Changes to a minibinder against the methyltransferase RsmD

The target is 16S rRNA (guanine(966)-N(2))-methyltransferase RsmD from Actinomycetota.

Target sequence: MRVVAGELRGRKIEAPEGKTTRPTTDKAREATFNALGSLGVVVDAHVVDAFAGSGALGIEALSRGAAHCTFIERNREALVVLQRNIDTLGLKDRATVVRGDALSQLVSVRKADIVLADPPYEFAQWDELLASTTADFVVAESDRDMTEELAGDGAAQKPAITGWEVTRVKRYGRAYVSFLQRLA

Starting sequence of the 65-residue minibinder: DPEERRRRRRRRRFILALFFFRSALAEGASEERIEQIRRSLEEMPRSEDDPELRREMIELLRRVQ

Folding the sequences together gives this model.
């Protein structure tokens, strides 16, 4: 895959070998960052790529003017590819790579402005993710509309998530990309 | 500078709220929903203590109305 726009436009991003690549991922990434780019909200931001994989989301943010990106990834093979991409693209001065679980590591990122979250489909702990960040804005990719996720299902183990509002939802194949904003 | 960082954060919040308003208009949200979003958006400059940022917020709001 390639960086879509910004100072690194057209540069290659390696993917981890044998990974599940969703056909709509590139289209979703392009559309998401075109929307964010027109707003200028990425420029000078501290971005967190919470489930970094190859780093495609965080690298795109850096290419479009983010001041810094913290990449969180727990998988060793993905971390090797991620680090290689950062090194090859000359991004070391604006990148922090953290090995670990997103939920436990997000609490340590004190000055996050934007969280990019594209977790594996089985991830369900959105309440913990939203509670763990200082960011006021989250871009969430999921197999469901995050409006449904915030509403919960009325059971004790899946209560409603409060303090956040879904401000945009777009569907790309089987994926939903939601913009979430922290309520005042 | 912590104060400058907090100011940038408030500005970013306002820009994203303005985007939400424009998106709701473009998607044809109900009049009730649009009005709810508009009221929330208009309150942000009223509660903003930094006069320069407040002025910028007011000007940006004027352009969307």
């Amino acid at each position: 895959m390639r960086v879509v726009a910004g100072e690194l436009r057209g540069r290659k991003i390696e993917a981890p070998e044998g990974k599940t690549t969703r056909p709509t991922t590139d289209k979703a990434r392009e559309a998401t960052f075109n929307a964010l780019g027109s707003l200028g909200v990425v420029v000078d931001a501290h971005v967190v790529d919470a489930f970094a994989g190859s780093g495609a989301l965080g690298i795109e943010a850096l290419s479009r003017g983010a001041a810094h990106c913290t990449f969180i990834e727990r998988n060793r093979e993905a971390l090797v590819v991620l680090q290689r991409n950062i090194d090859t693209l000359g991004l070391k001065d604006r990148a922090t790579v953290v090995r670990g679980d997103a939920l436990s590591q997000l609490v340590s990122v004190r000055k996050a402005d934007i969280v990019l979250a594209d977790p594996p489909y089985e991830f369900a702990q959105w309440d913990e993710l939203l509670a763990s960040t200082t960011a006021d804005f989250v871009v969430a990719e999921s197999d469901r509309d995050m409006t449904e996720e915030l509403a919960g299902d009325g059971a004790a183990q899946k209560p409603a998530i409060t303090g956040w509002e879904v401000t945009r939802v777009k569907r790309y194949g089987r994926a939903y990309v939601s913009f979430l904003q922290r309520l005042a | 500078d912590p104060e400058e960082r907090r100011r940038r954060r408030r500005r970013r919040r306002f820009i994203l709220a303005l985007f939400f308003f424009r998106s709701a208009l473009a998607e044809g949200a109900s009049e009730e929903r649009i009005e709810q979003i508009r009221r929330s958006l208009e309150e942000m400059p009223r509660s903003e203590d930094d006069p320069e940022l407040r002025r910028e917020m007011i000007e940006l709001l004027r352009r969307v109305q």

All structures here are predicted, and every binding outcome is computed from their interfaces rather than measured.

Trial 1 changes Arg12 to Met and Phe19 to Met, both in the binder's first helix, and is predicted to weaken binding. In the starting design, Arg12 forms a salt bridge with target Asp113 and a hydrogen bond to the backbone of target Val41, while Phe19 rests against the target's Leu39, Arg168 and Phe179. The variant cannot be placed reliably on the target, so its contacts are unknown, and the loss cannot be assigned to either change.

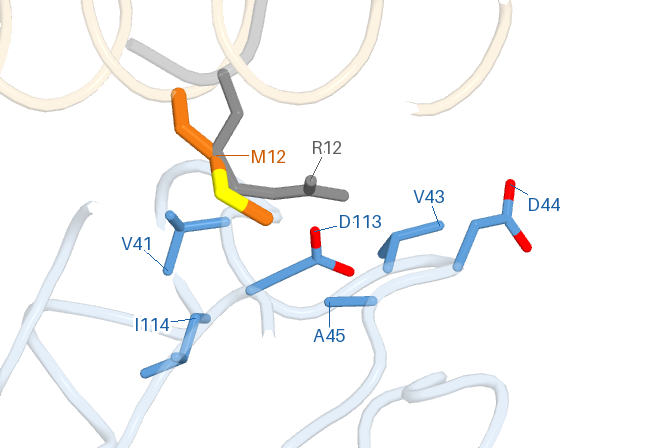
Binder Arg12 to Met near target Val41, Ala45 and Asp113, with the old side chain in gray, the new one in orange and target residues in blue. Throughout, dashed lines are the polar contacts of just the one model drawn; the description keeps to bonds found in a majority of the models.

Trial 2 changes Arg9 to Met in the first helix and comes out behind the starting design in the prediction. Arg9 pairs with target Asp136 and donates a hydrogen bond to the backbone of target Thr134. Methionine's uncharged side chain can do neither, which probably explains the loss, although the variant's position is too uncertain to check.

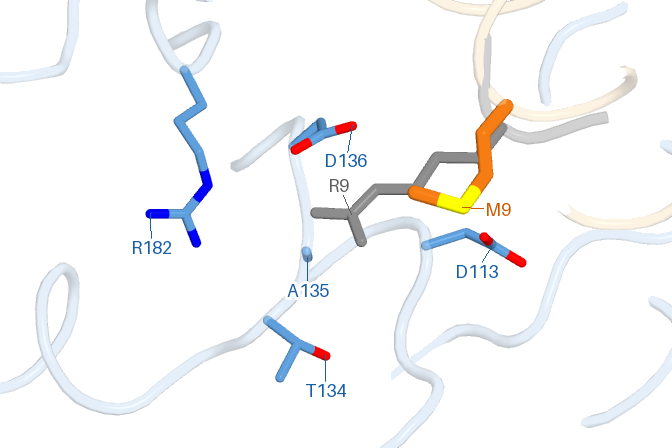
Binder Arg9 to Met, with target Asp113, Thr134, Asp136 and Arg182.

Trial 3, Phe19 to Lys, gives a large predicted loss. No dependable arrangement of the complex emerges. The original ring lies against target Leu39 and Phe179 and beside target Arg168, so lysine plausibly suffers from bringing a positive charge into a greasy patch with another positive charge nearby.

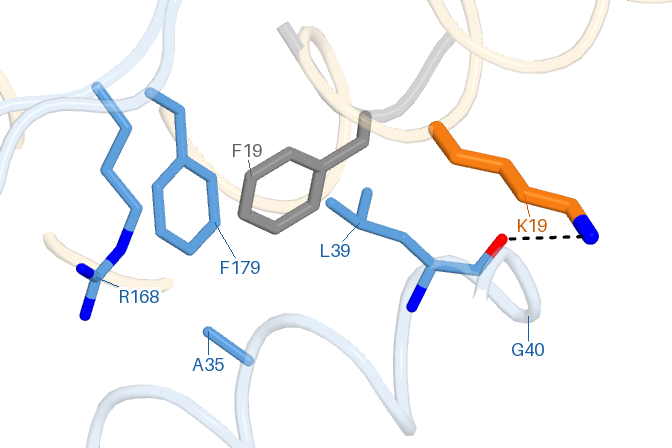
Binder Phe19 to Lys, with target Leu39, Arg168 and Phe179.

Trial 4 combines Arg5 to Ala with Phe19 to Met, and the predicted effect is strongly negative. Arg5, early in the first helix, hydrogen-bonds to the backbone of target Lys111 and forms a salt bridge with target Asp113. Alanine's methyl group offers neither interaction. The new contacts cannot be read with confidence, and the two changes are not separated.

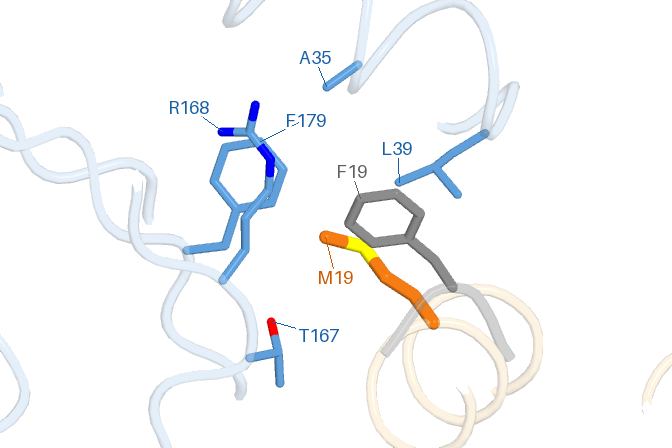
Binder Phe19 to Met, with target Ala35, Leu39, Arg168 and Phe179.

Trial 5 changes Phe19 to Leu and is predicted to strengthen binding. Where phenylalanine touches target Leu39, Arg168 and Phe179, leucine keeps only Phe179, and the backbone of binder Arg13 loses its hydrogen bond to target Gln181. These contacts do not explain the gain, though a smaller hydrophobic side chain may fit more easily. The Leu19 variant becomes the best design so far.

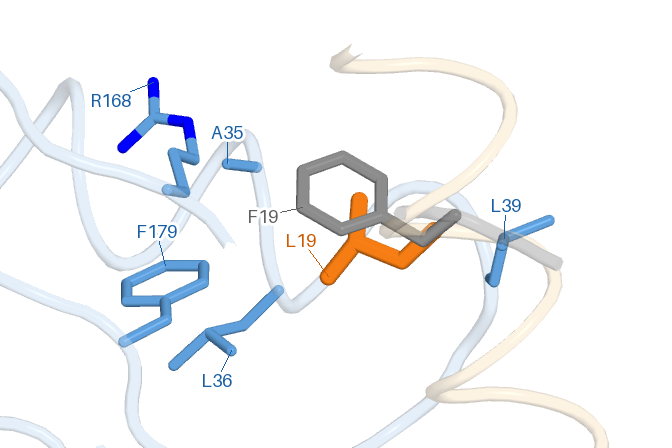
Binder Phe19 to Leu, with target Ala35, Leu36, Leu39 and Phe179.

Trial 6, Phe20 to Val in the first helix, comes out far behind the best design so far in the prediction. Phe20 lies across target Glu165 and Thr167, on a strand. Valine may be too short to reach them, and its branching near the backbone suits helices poorly. Both reasons are inferences, since the variant has no trustworthy placement.

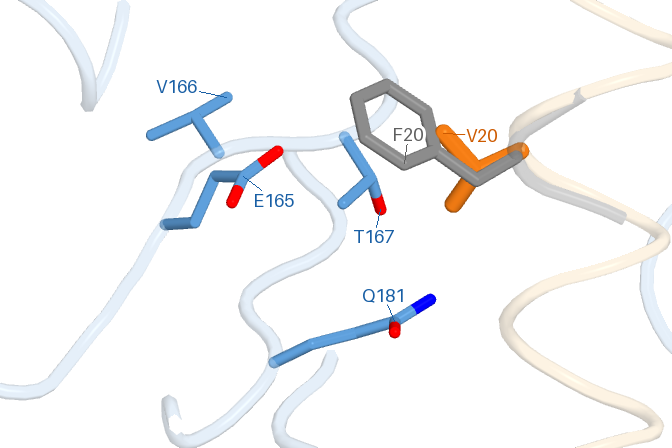
Binder Phe20 to Val, overlaid on the earlier design's pose, with target Glu165, Thr167 and Gln181.

Trial 7 changes Leu16 to Phe and Ala17 to Asn, for a predicted gain. In the middle of the first helix, Phe16 retains leucine's contacts with target Val41 and Phe137 and extends to target Thr167, Phe179 and Gln181. Asn17 hydrogen-bonds to that same Gln181, which alanine only grazes, and binder Arg12 now touches target Phe137. Both the broader ring and the new amide could help, and they are carried forward together.

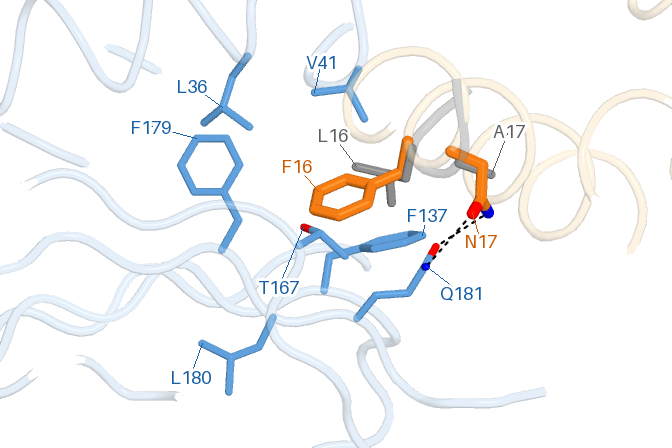
Binder Leu16 to Phe and Ala17 to Asn, with target Val41, Phe137, Thr167, Phe179 and Gln181.

Trial 8 changes Ser40 to Arg in the binder's second helix, and the predicted effect is positive. Serine makes no consistent contact, whereas the long, positively charged arginine reaches target Glu165 and forms a salt bridge, the likely source of the gain. Binder Arg13 also picks up a hydrogen bond to target Gln181. Arg40 is kept.

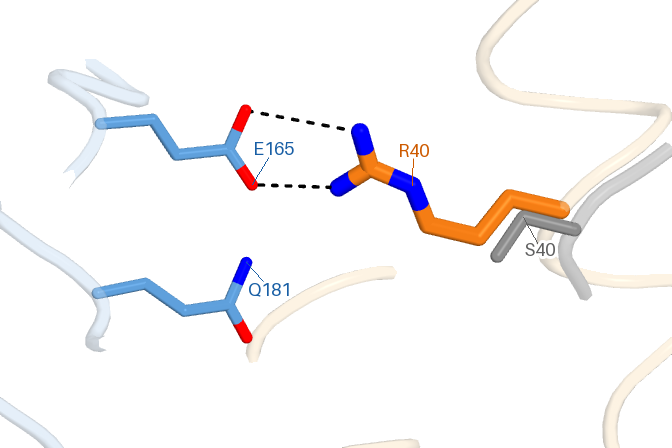
Binder Ser40 to Arg, with target Glu165 and Gln181.

Trial 9 pairs Glu27 to Gln with Arg40 to Tyr and is predicted to weaken binding greatly. In the best design so far, Glu27, at the end of the first helix, forms a salt bridge with target Lys170, as Arg40 does with target Glu165. Both replacements are neutral, so lost charge pairing is a reasonable explanation. The modelled complex is unreliable, however, and each change's share is unknown.

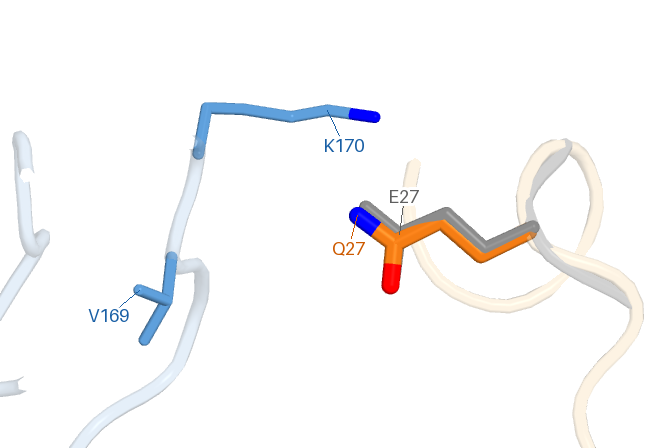
Binder Glu27 to Gln, overlaid on the earlier design's pose, with target Val169 and Lys170.

Trial 10 changes Leu19 to Met and Arg33 to Tyr, leaving predicted binding about the same. By now Leu19 sits against target Ala35, Leu36, Leu39 and Val41, and methionine covers the same hydrophobic patch. In the second helix, Arg33 only brushes target Val166, while Tyr33 hydrogen-bonds to the backbone of target Thr167 and leans on target Arg168. The added contacts bring no clear advantage, and neither change is kept.

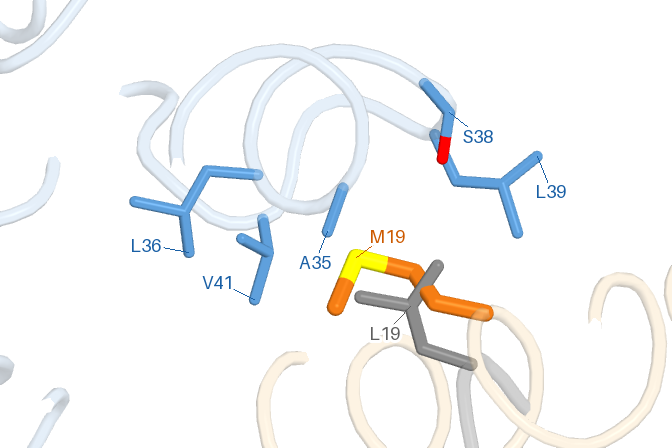
Binder Leu19 to Met, with target Ala35, Leu36, Leu39 and Val41.

Trial 11, Arg12 to Phe, brings a large predicted loss. The ring still touches target Ala45, Asp113 and Phe137, but it gives up arginine's salt bridge with Asp113 and the hydrogen bonds to the target backbone at Val41 and Val43. Binder Arg8 takes over the pairing with Asp113 without rescuing the result. The site appears to need arginine's polar tip as well as its bulk.

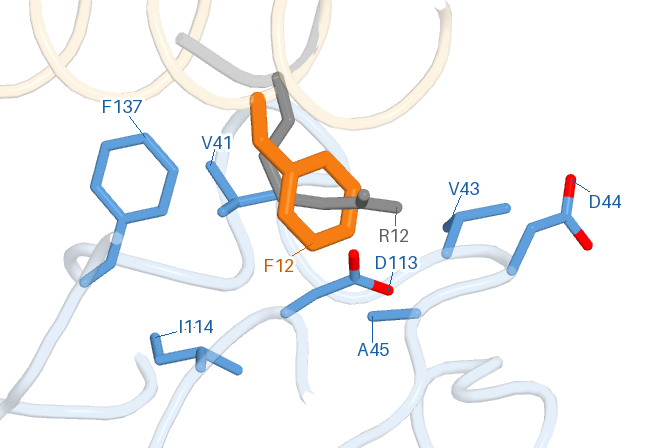
Binder Arg12 to Phe, with target Val41, Val43, Ala45, Asp113 and Phe137.

Trial 12 changes Glu27 to Arg and falls far behind in the prediction. The salt bridge with target Lys170 disappears, and Arg27 finds no lasting partner. Other contacts shift too, with binder Phe16 leaving target Thr167. The reversed charge probably suits this region poorly, since the target presents both Lys170 and Arg168 there.

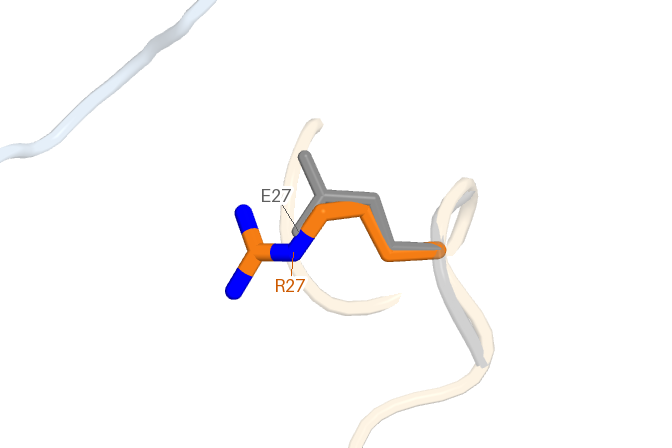
Binder Glu27 to Arg, with the old binder overlaid on the new pose and no target residue near enough to draw.

Trial 13 combines Leu19 to Met with Ile37 to Phe and comes out ahead in the prediction. Met19 keeps leucine's contacts with target Ala35, Leu36, Leu39 and Val41. In the second helix, Phe37 reaches target Thr167, whereas isoleucine has no regular contact. Binder Phe20 gains target Ala35 and Arg168, and binder Glu27 switches its salt bridge from target Lys170 to Arg168. Fuller packing may account for the gain, but neither change is tested alone. Both enter the best design so far.

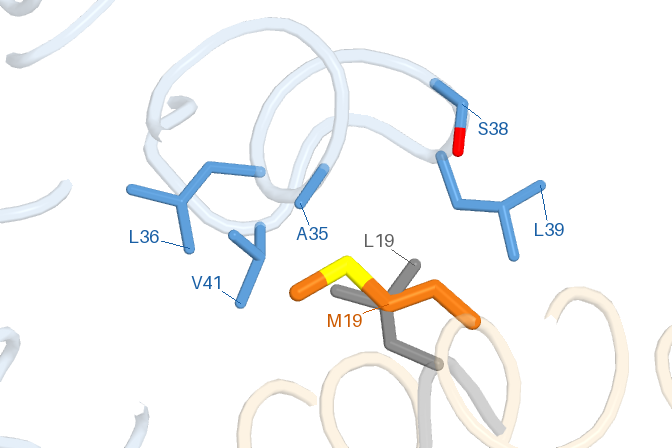
Binder Leu19 to Met, with target Ala35, Leu36, Ser38, Leu39 and Val41.

Trial 14 changes Ala26 to Arg and Arg33 to Tyr, and the predicted effect is roughly neutral. Position 26, late in the first helix, does not engage the target consistently with either side chain. Arg33 by now hydrogen-bonds to the backbone of target Thr167, and tyrosine does the same, which may be why so little differs. Neither change is adopted.

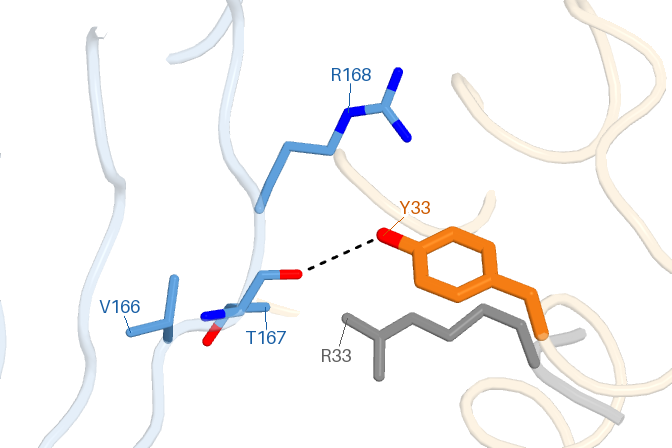
Binder Arg33 to Tyr, with target Val166, Thr167 and Arg168.

Trial 15, Phe16 to Val with Glu27 to Tyr, is predicted to weaken binding sharply. Val16 still meets target Val41 and Phe137 but falls short of Thr167, Phe179 and Gln181. Tyr27 only skims target Arg168, with which glutamate forms a salt bridge. Reduced packing, the lost charge or both could be responsible.

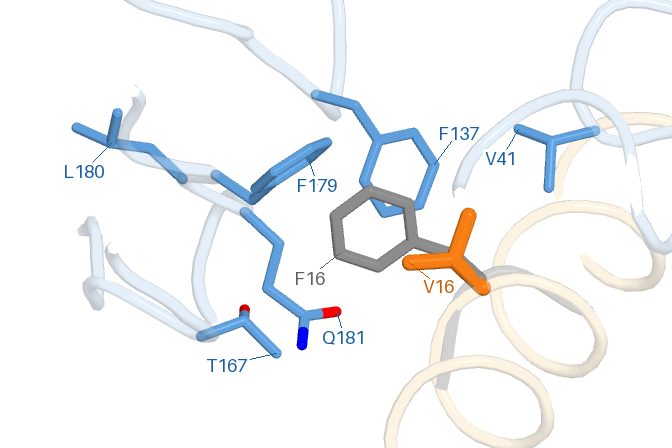
Binder Phe16 to Val, with target Val41, Phe137, Thr167, Phe179 and Gln181.

Trial 16 changes Arg33 to Tyr alone and comes out about level in the prediction. The hydrogen bond to the backbone of target Thr167 persists, while binder Phe20 loses touch with target Ala35. Either side chain seems able to serve here, in agreement with trial 14. Arg33 stays.

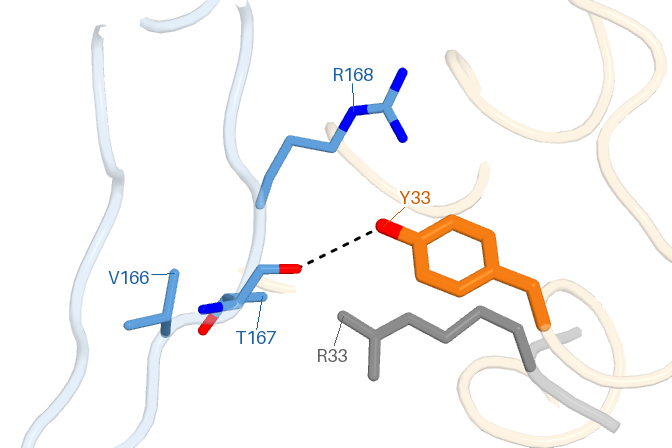
Binder Arg33 to Tyr, beside target Val166, Thr167 and Arg168.

Trial 17 changes Arg9 to Asn and Asn17 to Gln, giving a large predicted loss. The short, neutral Asn9 loses the salt bridge with target Asp136 and the hydrogen bond to the backbone of target Thr134. Gln17 carries the same amide as asparagine on a longer chain, yet no longer hydrogen-bonds to target Gln181. Reach may matter at both positions, although their effects are not separated. Neither change is carried forward.

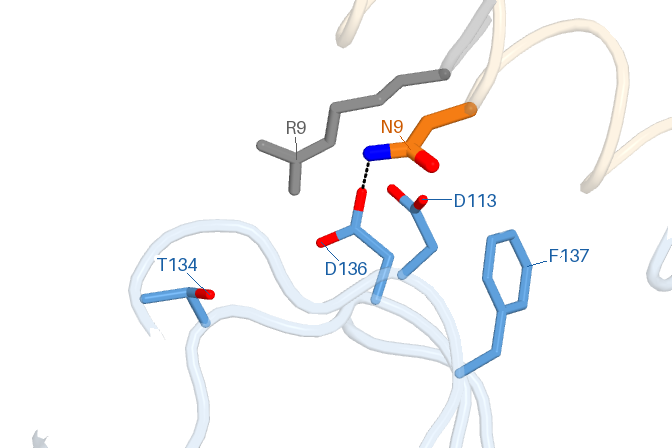
Binder Arg9 to Asn, with target Asp113, Thr134, Asp136 and Phe137.

The best design overall comes from trial 13. It differs from the start by Leu16 to Phe, Ala17 to Asn, Phe19 to Met, Ile37 to Phe and Ser40 to Arg. Its interface is modelled with confidence, and it comes out far ahead of the starting design in the prediction.

Final sequence: DPEERRRRRRRRRFIFNLMFFRSALAEGASEERIEQFRRRLEEMPRSEDDPELRREMIELLRRVQ

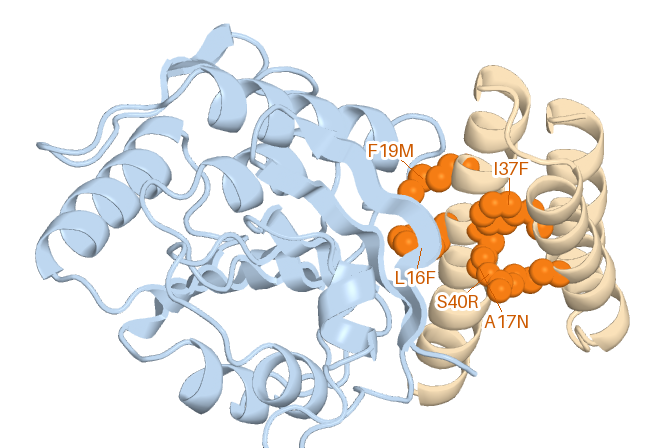
The whole final complex, with the target in pale blue, the binder in pale orange and side chains that differ from the start as orange spheres.

Against this target, the predictions favor a helix with a hydrophobic center and matched charges on either side. At the center, binder Phe16 spans target Val41, Phe137 and Phe179, and binder Phe20 covers target Thr167 and Arg168. Binder position 19 suits leucine or methionine, facing the target's Ala35, Leu36 and Leu39. Binder Asn17, bonded to target Gln181, and binder Phe37, against target Thr167, each belong to a favorable pair of changes.

For the charged contacts, the predictions favor arginine at binder positions 9, 12 and 40, opposite target Asp136, Asp113 and Glu165 respectively, with Arg9 and Arg12 also hydrogen-bonding to the backbone of target loops. They favor glutamate at binder position 27, near target Arg168 and Lys170, and accept arginine or tyrosine at position 33. They disfavor hydrophobic replacements for binder Arg9 or Arg12, a positive charge at position 19 or 27, and valine at position 20. Valine at 16 and tyrosine at 40 also look unfavorable, though each appears only alongside another change.